The target is an RNA polymerase sigma-70 region 2 domain-containing protein from Flavobacteriia, possibly just one domain of it.

Target sequence: MPKEETNILKQLADGNKIVIQELYTAVFPKVVSFILKNKGDRADAEDIFQKALLQLIARYKVKSFIIESSFEAYLFTVCKNLWRRELNKEKKRVTNDAVVELSREEDDMTMAALEQEKWELFQEKLNEISDNCKQLLQLFFQKTPYKKIVEKLGYSSDNVVRQRIFNCKSQLAKLIKKDPRYNDIKEL

Starting minibinder: DELTPEEQKAFEKMLRKFKKAQRKGGSRGALFSVLFDFFLSNDFDFDNLSDEALEELYEAFLIAFFSP

Predicted starting complex, target first:
């Protein structure tokens, strides 16, 4: 079944309770685990998760954007960033406790979510380009010799295949760079 | 048909990052992220790579795309 790549943010903004409940099932346990490991409790996790959803809904209403198959990872990253800001507020308020720093594990989890967003964006755009470019790039990524590509797809020469791979690569890169999500993921 | 010095340095840096991540047991996502950044940052013809470099690029894509 194809993923509902364009619908999750719209459904959240429309108040779709089924989608909200699915996100609580899929993402909230990870948020709880992260926050418990990082000097918070379940109530903190609930507050952070709700704040993250509201923030994404507000952002969507200002400027519509698409986060499809990696939305769960993206939401988790937003939750981690919000919690990191909360820890920094406590640090600045100065308690009788030692200064709290985020662990390397939380940074690794943030990087993993970003890595998944890069993968999903790439796969989405690879499926959107022309069928000919998709086939050609998939064969190239599979280490298919140009000679076999000539035979399989009926090109006239290895040089023609090489030129088309280059053009298809350029087209794919343009599609990725046009997507608003690219600005979010390239910043890291 | 050759890379600029800047492109060659970028490719070599990408390969070092990729192999380091691979040796540390890096996830598929970590390996793909290295390739993604390189793919989007550089607009050069893959055939300007040496045969050895091209083989390493193919291997990296195979791992990133087709590993479980």
């Amino acid at each position: 079944m194809p993923k509902e790549e364009t619908n999750i943010l719209k459904q959240l903004a429309d108040g779709n309770k089924i989608v909200i409940q699915e996100l609580y099932t899929a993402v909230f346990p990870k948020v709880v685990s992260f926050i418990l490991k990082n000097k918070g409790d379940r109530a903190d996790a609930e507050d952070i998760f709700q704040k993250a959803l509201l923030q994404l809904i507000a952002r969507y209403k200002v400027k519509s954007f698409i986060i499809e198959s990696s939305f769960e990872a993206y939401l988790f990253t937003v939750c981690k960033n919000l919690w990191r800001r909360e820890l920094n507020k406590e640090k600045k308020r100065v308690t009788n406790d030692a200064v709290v720093e985020l662990s390397r594990e939380e940074d690794d989890m943030t990087m993993a979510a970003l890595e998944q967003e890069k993968w999903e964006l790439f796969q989405e755009k690879l499926n959107e380009i022309s069928d000919n470019c998709k086939q050609l790039l998939q064969l190239f990524f599979q280490k298919t010799p140009y000679k076999k590509i000539v035979e399989k797809l009926g090109y006239s020469s290895d040089n023609v295949v090489r030129q088309r791979i280059f053009n298809c690569k350029s087209q794919l890169a343009k599609l990725i760079k046009k997507d608003p999500r690219y600005n979010d993921i390239k910043e890291l | 048909d050759e890379l600029t010095p800047e492109e060659q340095k970028a490719f070599e840096k990408m390969l070092r990052k990729f192999k380091k991540a691979q040796r540390k047991g890096g996830s598929r996502g970590a390996l793909f992220s290295v390739l993604f950044d390189f793919f989007l940052s550089n607009d050069f013809d893959f055939d300007n790579l040496s045969d050895e470099a091209l083989e390493e690029l193919y291997e990296a894509f195979l791992i990133a795309f087709f590993s479980p």

All structures and binding effects described here were predicted by computation, not measured.

## Variant 1: Ser33 and Asp45

The binder with S33T and D45E was predicted to underperform its parent, the starting design. Ser33, in the binder's second helix, had touched target Glu115 and hydrogen-bonded to Lys118, while Asp45, in a loop, lay against target Phe166. Both edits were conservative, yet the variant could not be placed reliably on the target, and neither could be blamed individually.

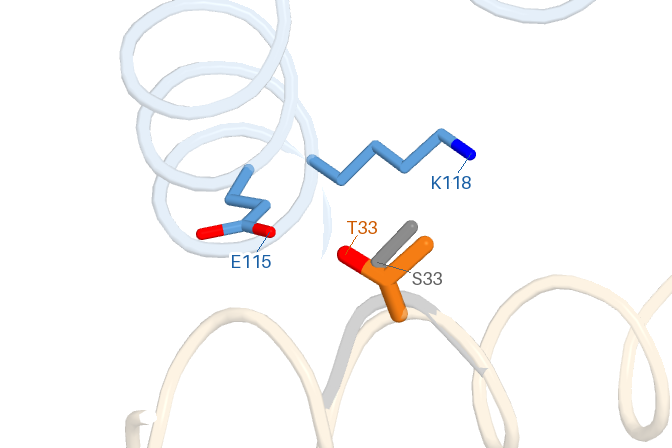
S33T near target Glu115 and Lys118, with the old side chain in gray, the new one in orange and target residues in blue. Each close-up shows one of several predicted models, with close polar atoms joined by dashes; the text counts only contacts that most of the models share.

## Variant 2: Phe36

In the computational screen, F36R was predicted to weaken binding sharply. Binder Phe36, in helix 2, had nestled among target Lys118, Phe122, Ile176, Tyr182 and Ile185. With arginine, no dependable binding mode emerged. This largely hydrophobic pocket probably offered little compensation for burying a charge.

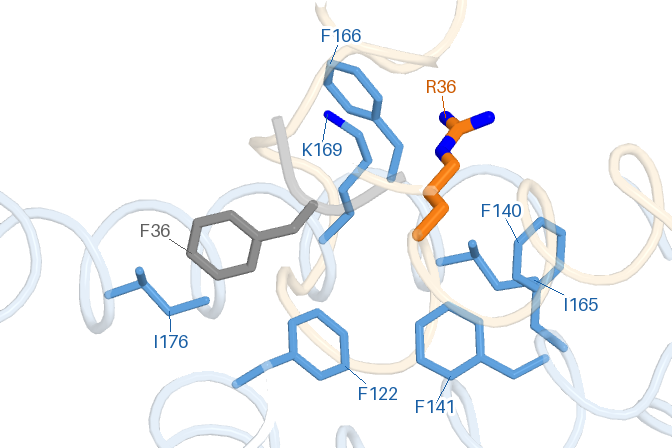
F36R laid onto the parent's pose, near target Phe122, Phe166, Lys169 and Ile176.

## Variant 3: Gly29

Consider G29R, which improved predicted binding. Gly29, in helix 2, had only grazed target Glu115. Arginine reached across to both Glu115 and Trp119, plausibly because a long, positive side chain suits an acidic residue and an aromatic ring. Although binder Leu62 lost touch with target Lys143, this variant became the parent.

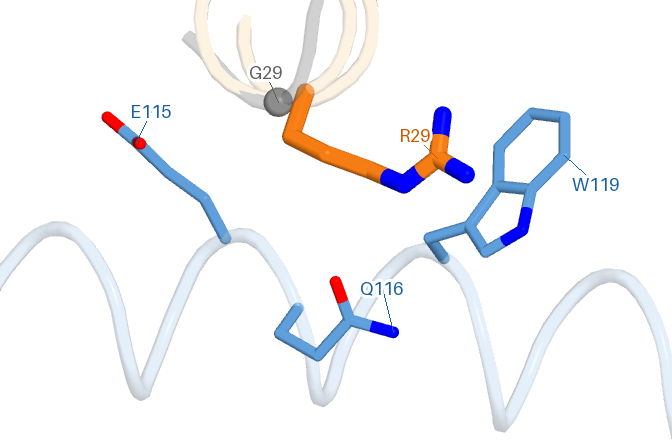
G29R beside target Glu115, Gln116 and Trp119.

## Variant 4: Phe65

When we introduced F65L, predicted binding held about steady. Phe65, in helix 3, had rested against target Trp119, Phe122 and Phe141. Leucine gave up Phe122 but kept the others, suggesting that a smaller hydrophobic group was enough here. The parent was retained.

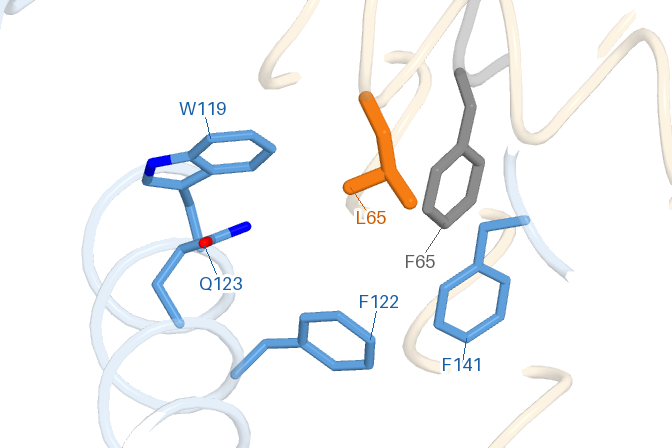
F65L among target Trp119, Phe122 and Phe141.

## Variant 5: Phe36 and Phe66

For F36H with F66W, the computed verdict was strongly detrimental. The complex became too uncertain to read new contacts from. Histidine put a smaller, polar ring in place of the pocket-filling Phe36, while tryptophan enlarged a helix 3 residue that had touched target Phe141 and Gln142. The F36R result made position 36 a suspect, but the edits were not separated.

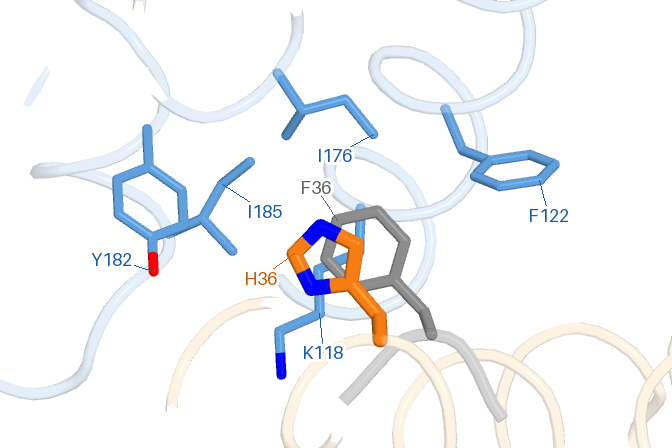
F36H with target Lys118, Phe122, Ile176, Tyr182 and Ile185.

## Variant 6: Glu59

The binder with E59H roughly matched the parent in predicted binding. Glu59, in helix 3, had only brushed target Lys143, and histidine found no lasting partner, so there was apparently little to lose. Binder Arg29 also slipped off target Glu115. The edit was not kept.

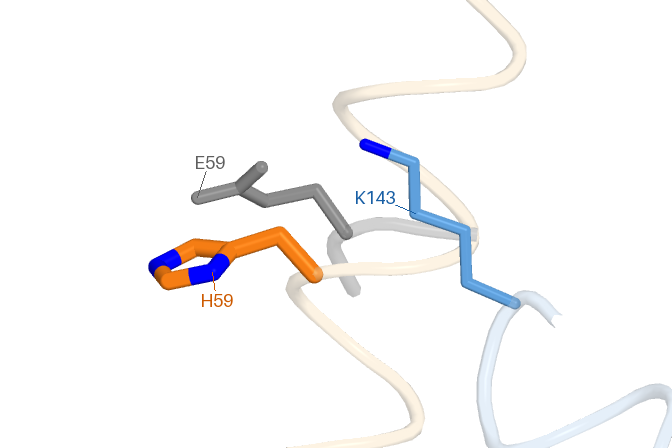
E59H near target Lys143.

## Variant 7: Leu40 and Asp47

Together, L40Y and D47Q were predicted to weaken binding greatly, and left no trustworthy arrangement. Leu40, in helix 2, had fitted against target Ala173, Ile176, Lys177 and Tyr182, with a backbone hydrogen bond to Lys177. Loop residue Asp47 had hydrogen-bonded to target Tyr146 and formed a salt bridge with Arg162. Tyrosine may have been too bulky, and glutamine removed a charge; either could have contributed.

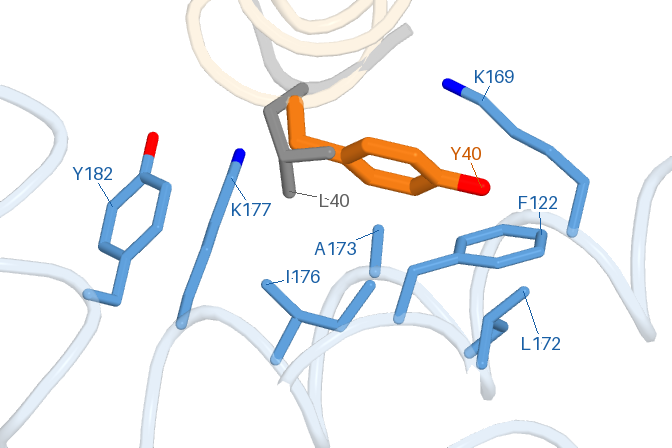
L40Y with target Ala173, Ile176, Lys177 and Tyr182.

## Variant 8: Phe32 and Glu55

Next came F32Y with E55T, which made predicted binding much worse. Phe32, in helix 2, had lain against target Lys118, Trp119 and Phe122, and Glu55, in helix 3, had formed a salt bridge with target Lys143. The variant's position was uncertain. A hydroxyl in an aromatic patch, the missing negative charge, or both might have been responsible.

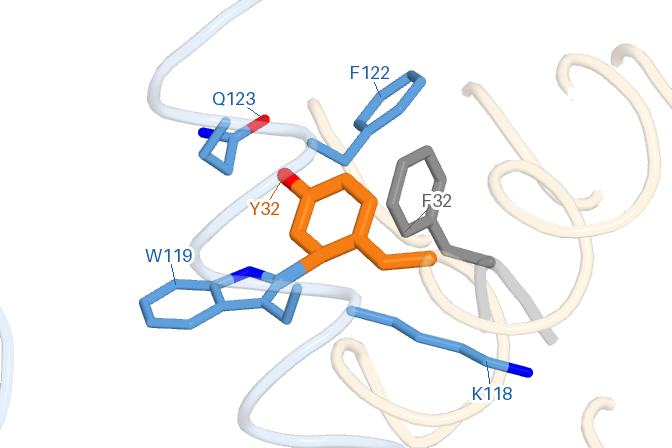
F32Y beside target Lys118, Trp119 and Phe122.

## Variant 9: Arg29 and Phe36

With R29F and F36N introduced, we saw far looser predicted binding and no credible complex. The pair removed the arginine that reached target Glu115 and Trp119, and swapped the pocket's phenylalanine for a small amide. Like the earlier results at position 36, this fitted a dislike of polar side chains, though R29F could have shared the blame.

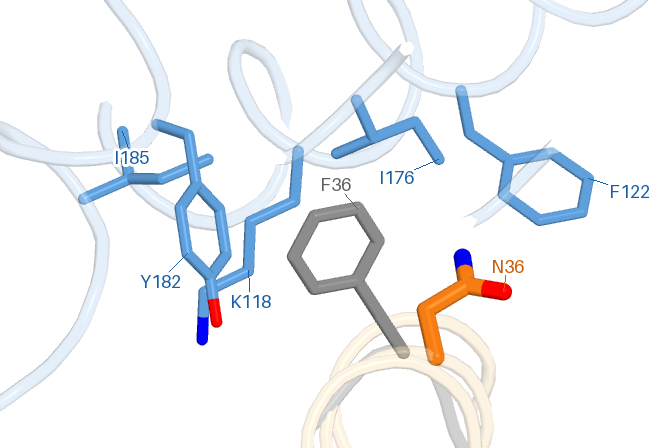
F36N laid onto the parent's pose, among target Lys118, Phe122, Ile176, Tyr182 and Ile185.

## Variant 10: Leu40

The computed verdict on L40R was severely detrimental. This edit alone left the binder without a well-defined placement. Leucine had covered target Ala173, Ile176 and Tyr182, beside Lys177, so a long, positive side chain probably clashed with both the greasy surface and the neighboring charge.

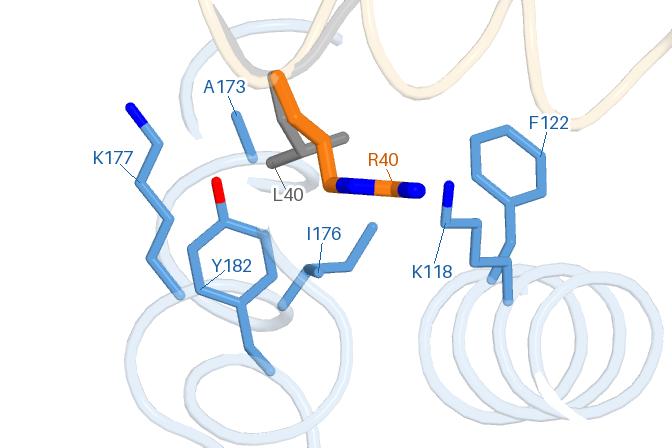
L40R laid onto the parent's pose, near target Ala173, Ile176, Lys177 and Tyr182.

## Variant 11: Asp47

The binder with D47M was predicted to bind about as well as the parent. Methionine still leaned on target Arg162 but lost the salt bridge and the hydrogen bond to Tyr146, and binder Phe46 left target Phe140. Those polar links seemed dispensable, which cast more suspicion on L40Y in variant 7. The parent stayed unchanged.

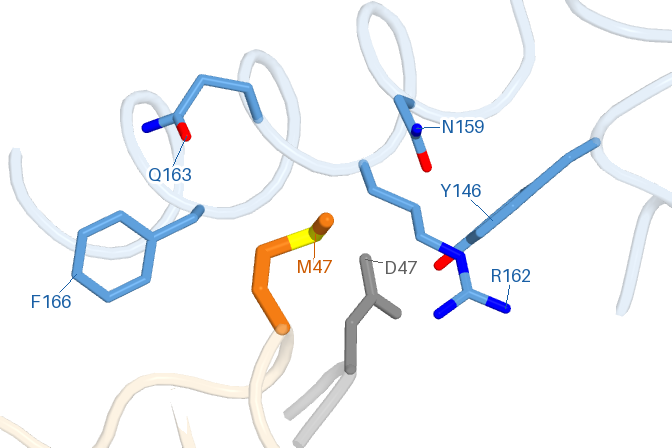
D47M near target Tyr146, Arg162 and Phe166.

## Variant 12: Asp37 and Leu40

In the screen, D37M with L40I was predicted to weaken binding substantially. In helix 2, Met37 traded aspartate's salt bridge to target Lys118 for plain contact with Lys118 and Lys186, while Ile40 kept leucine's partners. The binder shifted, pulling its Arg29 off target Glu115 and its Phe36 off target Tyr182. The lost charge or isoleucine's different branching could have unsettled the fit.

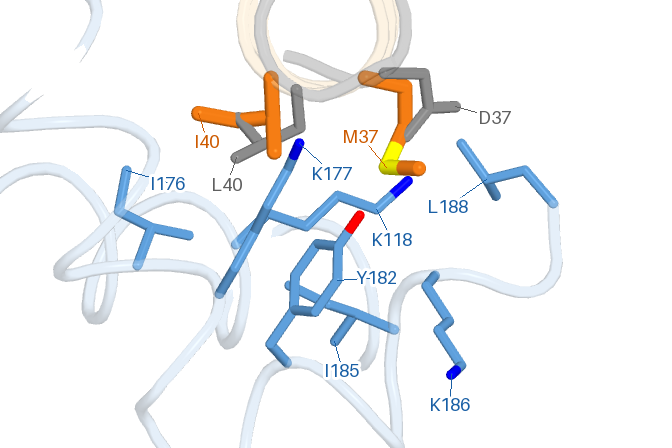
D37M and L40I with target Lys118, Ile176, Lys177, Tyr182 and Lys186.

## Variant 13: Tyr58

Consider Y58R, which strengthened predicted binding. Tyr58, in helix 3, had touched target Phe140 and Lys143 and hydrogen-bonded to Tyr146. Arginine lost that bond but kept the other contacts and hydrogen-bonded to the backbone of Phe140 and Thr144, likely because its tip is a good donor for carbonyl oxygens. Binder Leu54 also met target Phe140, and Leu62 regained Lys143. This became the new parent.

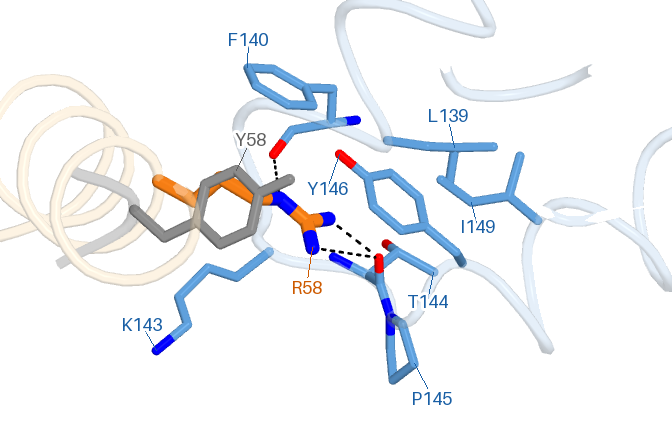
Y58R with target Phe140, Lys143, Thr144 and Tyr146.

## Variant 14: Phe32 and Asp37

Introducing F32M and D37G gave much looser predicted binding, with no reliable docking. The binder lost the ring that had met target Trp119 and Phe122, along with the salt bridge to Lys118. Glycine may also have destabilized helix 2, but these effects could not be disentangled.

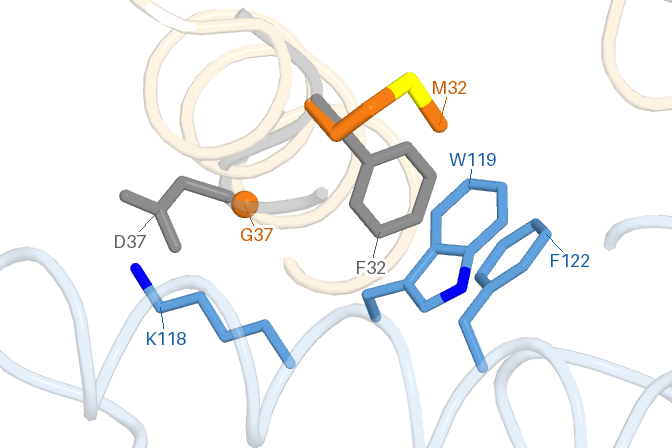
F32M and D37G laid onto the parent's pose, near target Lys118, Trp119 and Phe122.

## Variant 15: Phe44 and Phe66

For F44V with F66Y, the computed verdict was beneficial. Tyr66 kept phenylalanine's contact with target Gln142 and added a hydrogen bond to it. Loop residue Phe44 had only skimmed target Phe166 and Lys169, and valine made no persistent contact.

Nearby, binder Phe46, Asp47 and Leu54 gained contact with target Phe166 as Asp45 lost it. Binder Phe46 left target Phe140, and Asn42 lost its backbone hydrogen bond to target Lys169. Either the new bond or this rearrangement could have explained the gain, and both edits were kept.

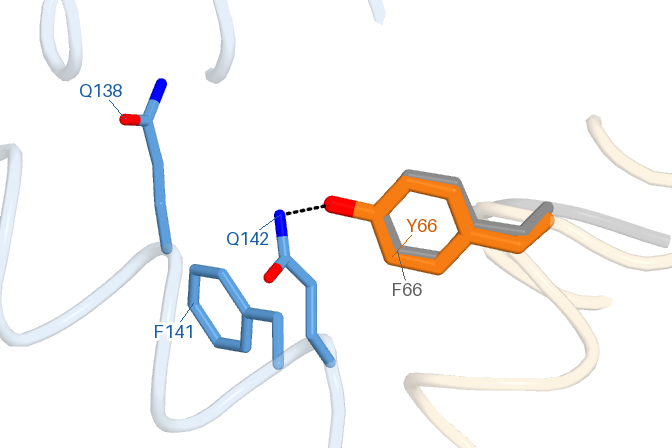
F66Y beside target Gln138, Phe141 and Gln142.

## What the predictions favor

The best design carried G29R, F44V, Y58R and F66Y. It had a confidently modelled interface and was predicted to bind far better than the starting design.

Final sequence: DELTPEEQKAFEKMLRKFKKAQRKGGSRRALFSVLFDFFLSNDVDFDNLSDEALEELREAFLIAFYSP

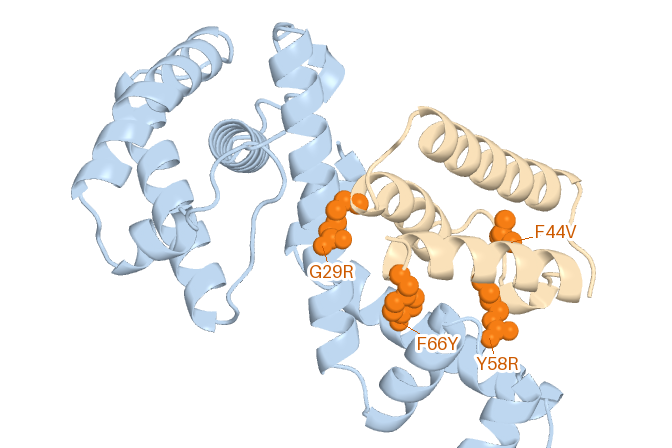
The final complex, with the target in pale blue, the binder in pale orange and side chains that differ from the start as orange spheres.

The predictions favored a hydrophobic face on binder helix 2, above all Phe36 against target Phe122, Ile176 and Tyr182, and Leu40 against Ala173 and Ile176. Arginine at either position was very costly. Binder Phe32, against target Trp119 and Phe122, and Asp37, paired with Lys118, also looked worth keeping, though they were only changed alongside other residues.

Around that core, the predictions favored side chains that reach polar partners. In the final model, binder Arg29 formed a salt bridge with target Glu68, hydrogen-bonded to Gln116 and lay against Trp119. Arg58 bonded to the target backbone at Phe140 and Thr144, and Tyr66 to Gln142. Binder positions 47, 59 and 65 each tolerated the substitution tried alone there. The things to avoid, by these predictions, were charge or polarity at 36, replacing Leu40, and probably giving up the salt bridge to target Lys118.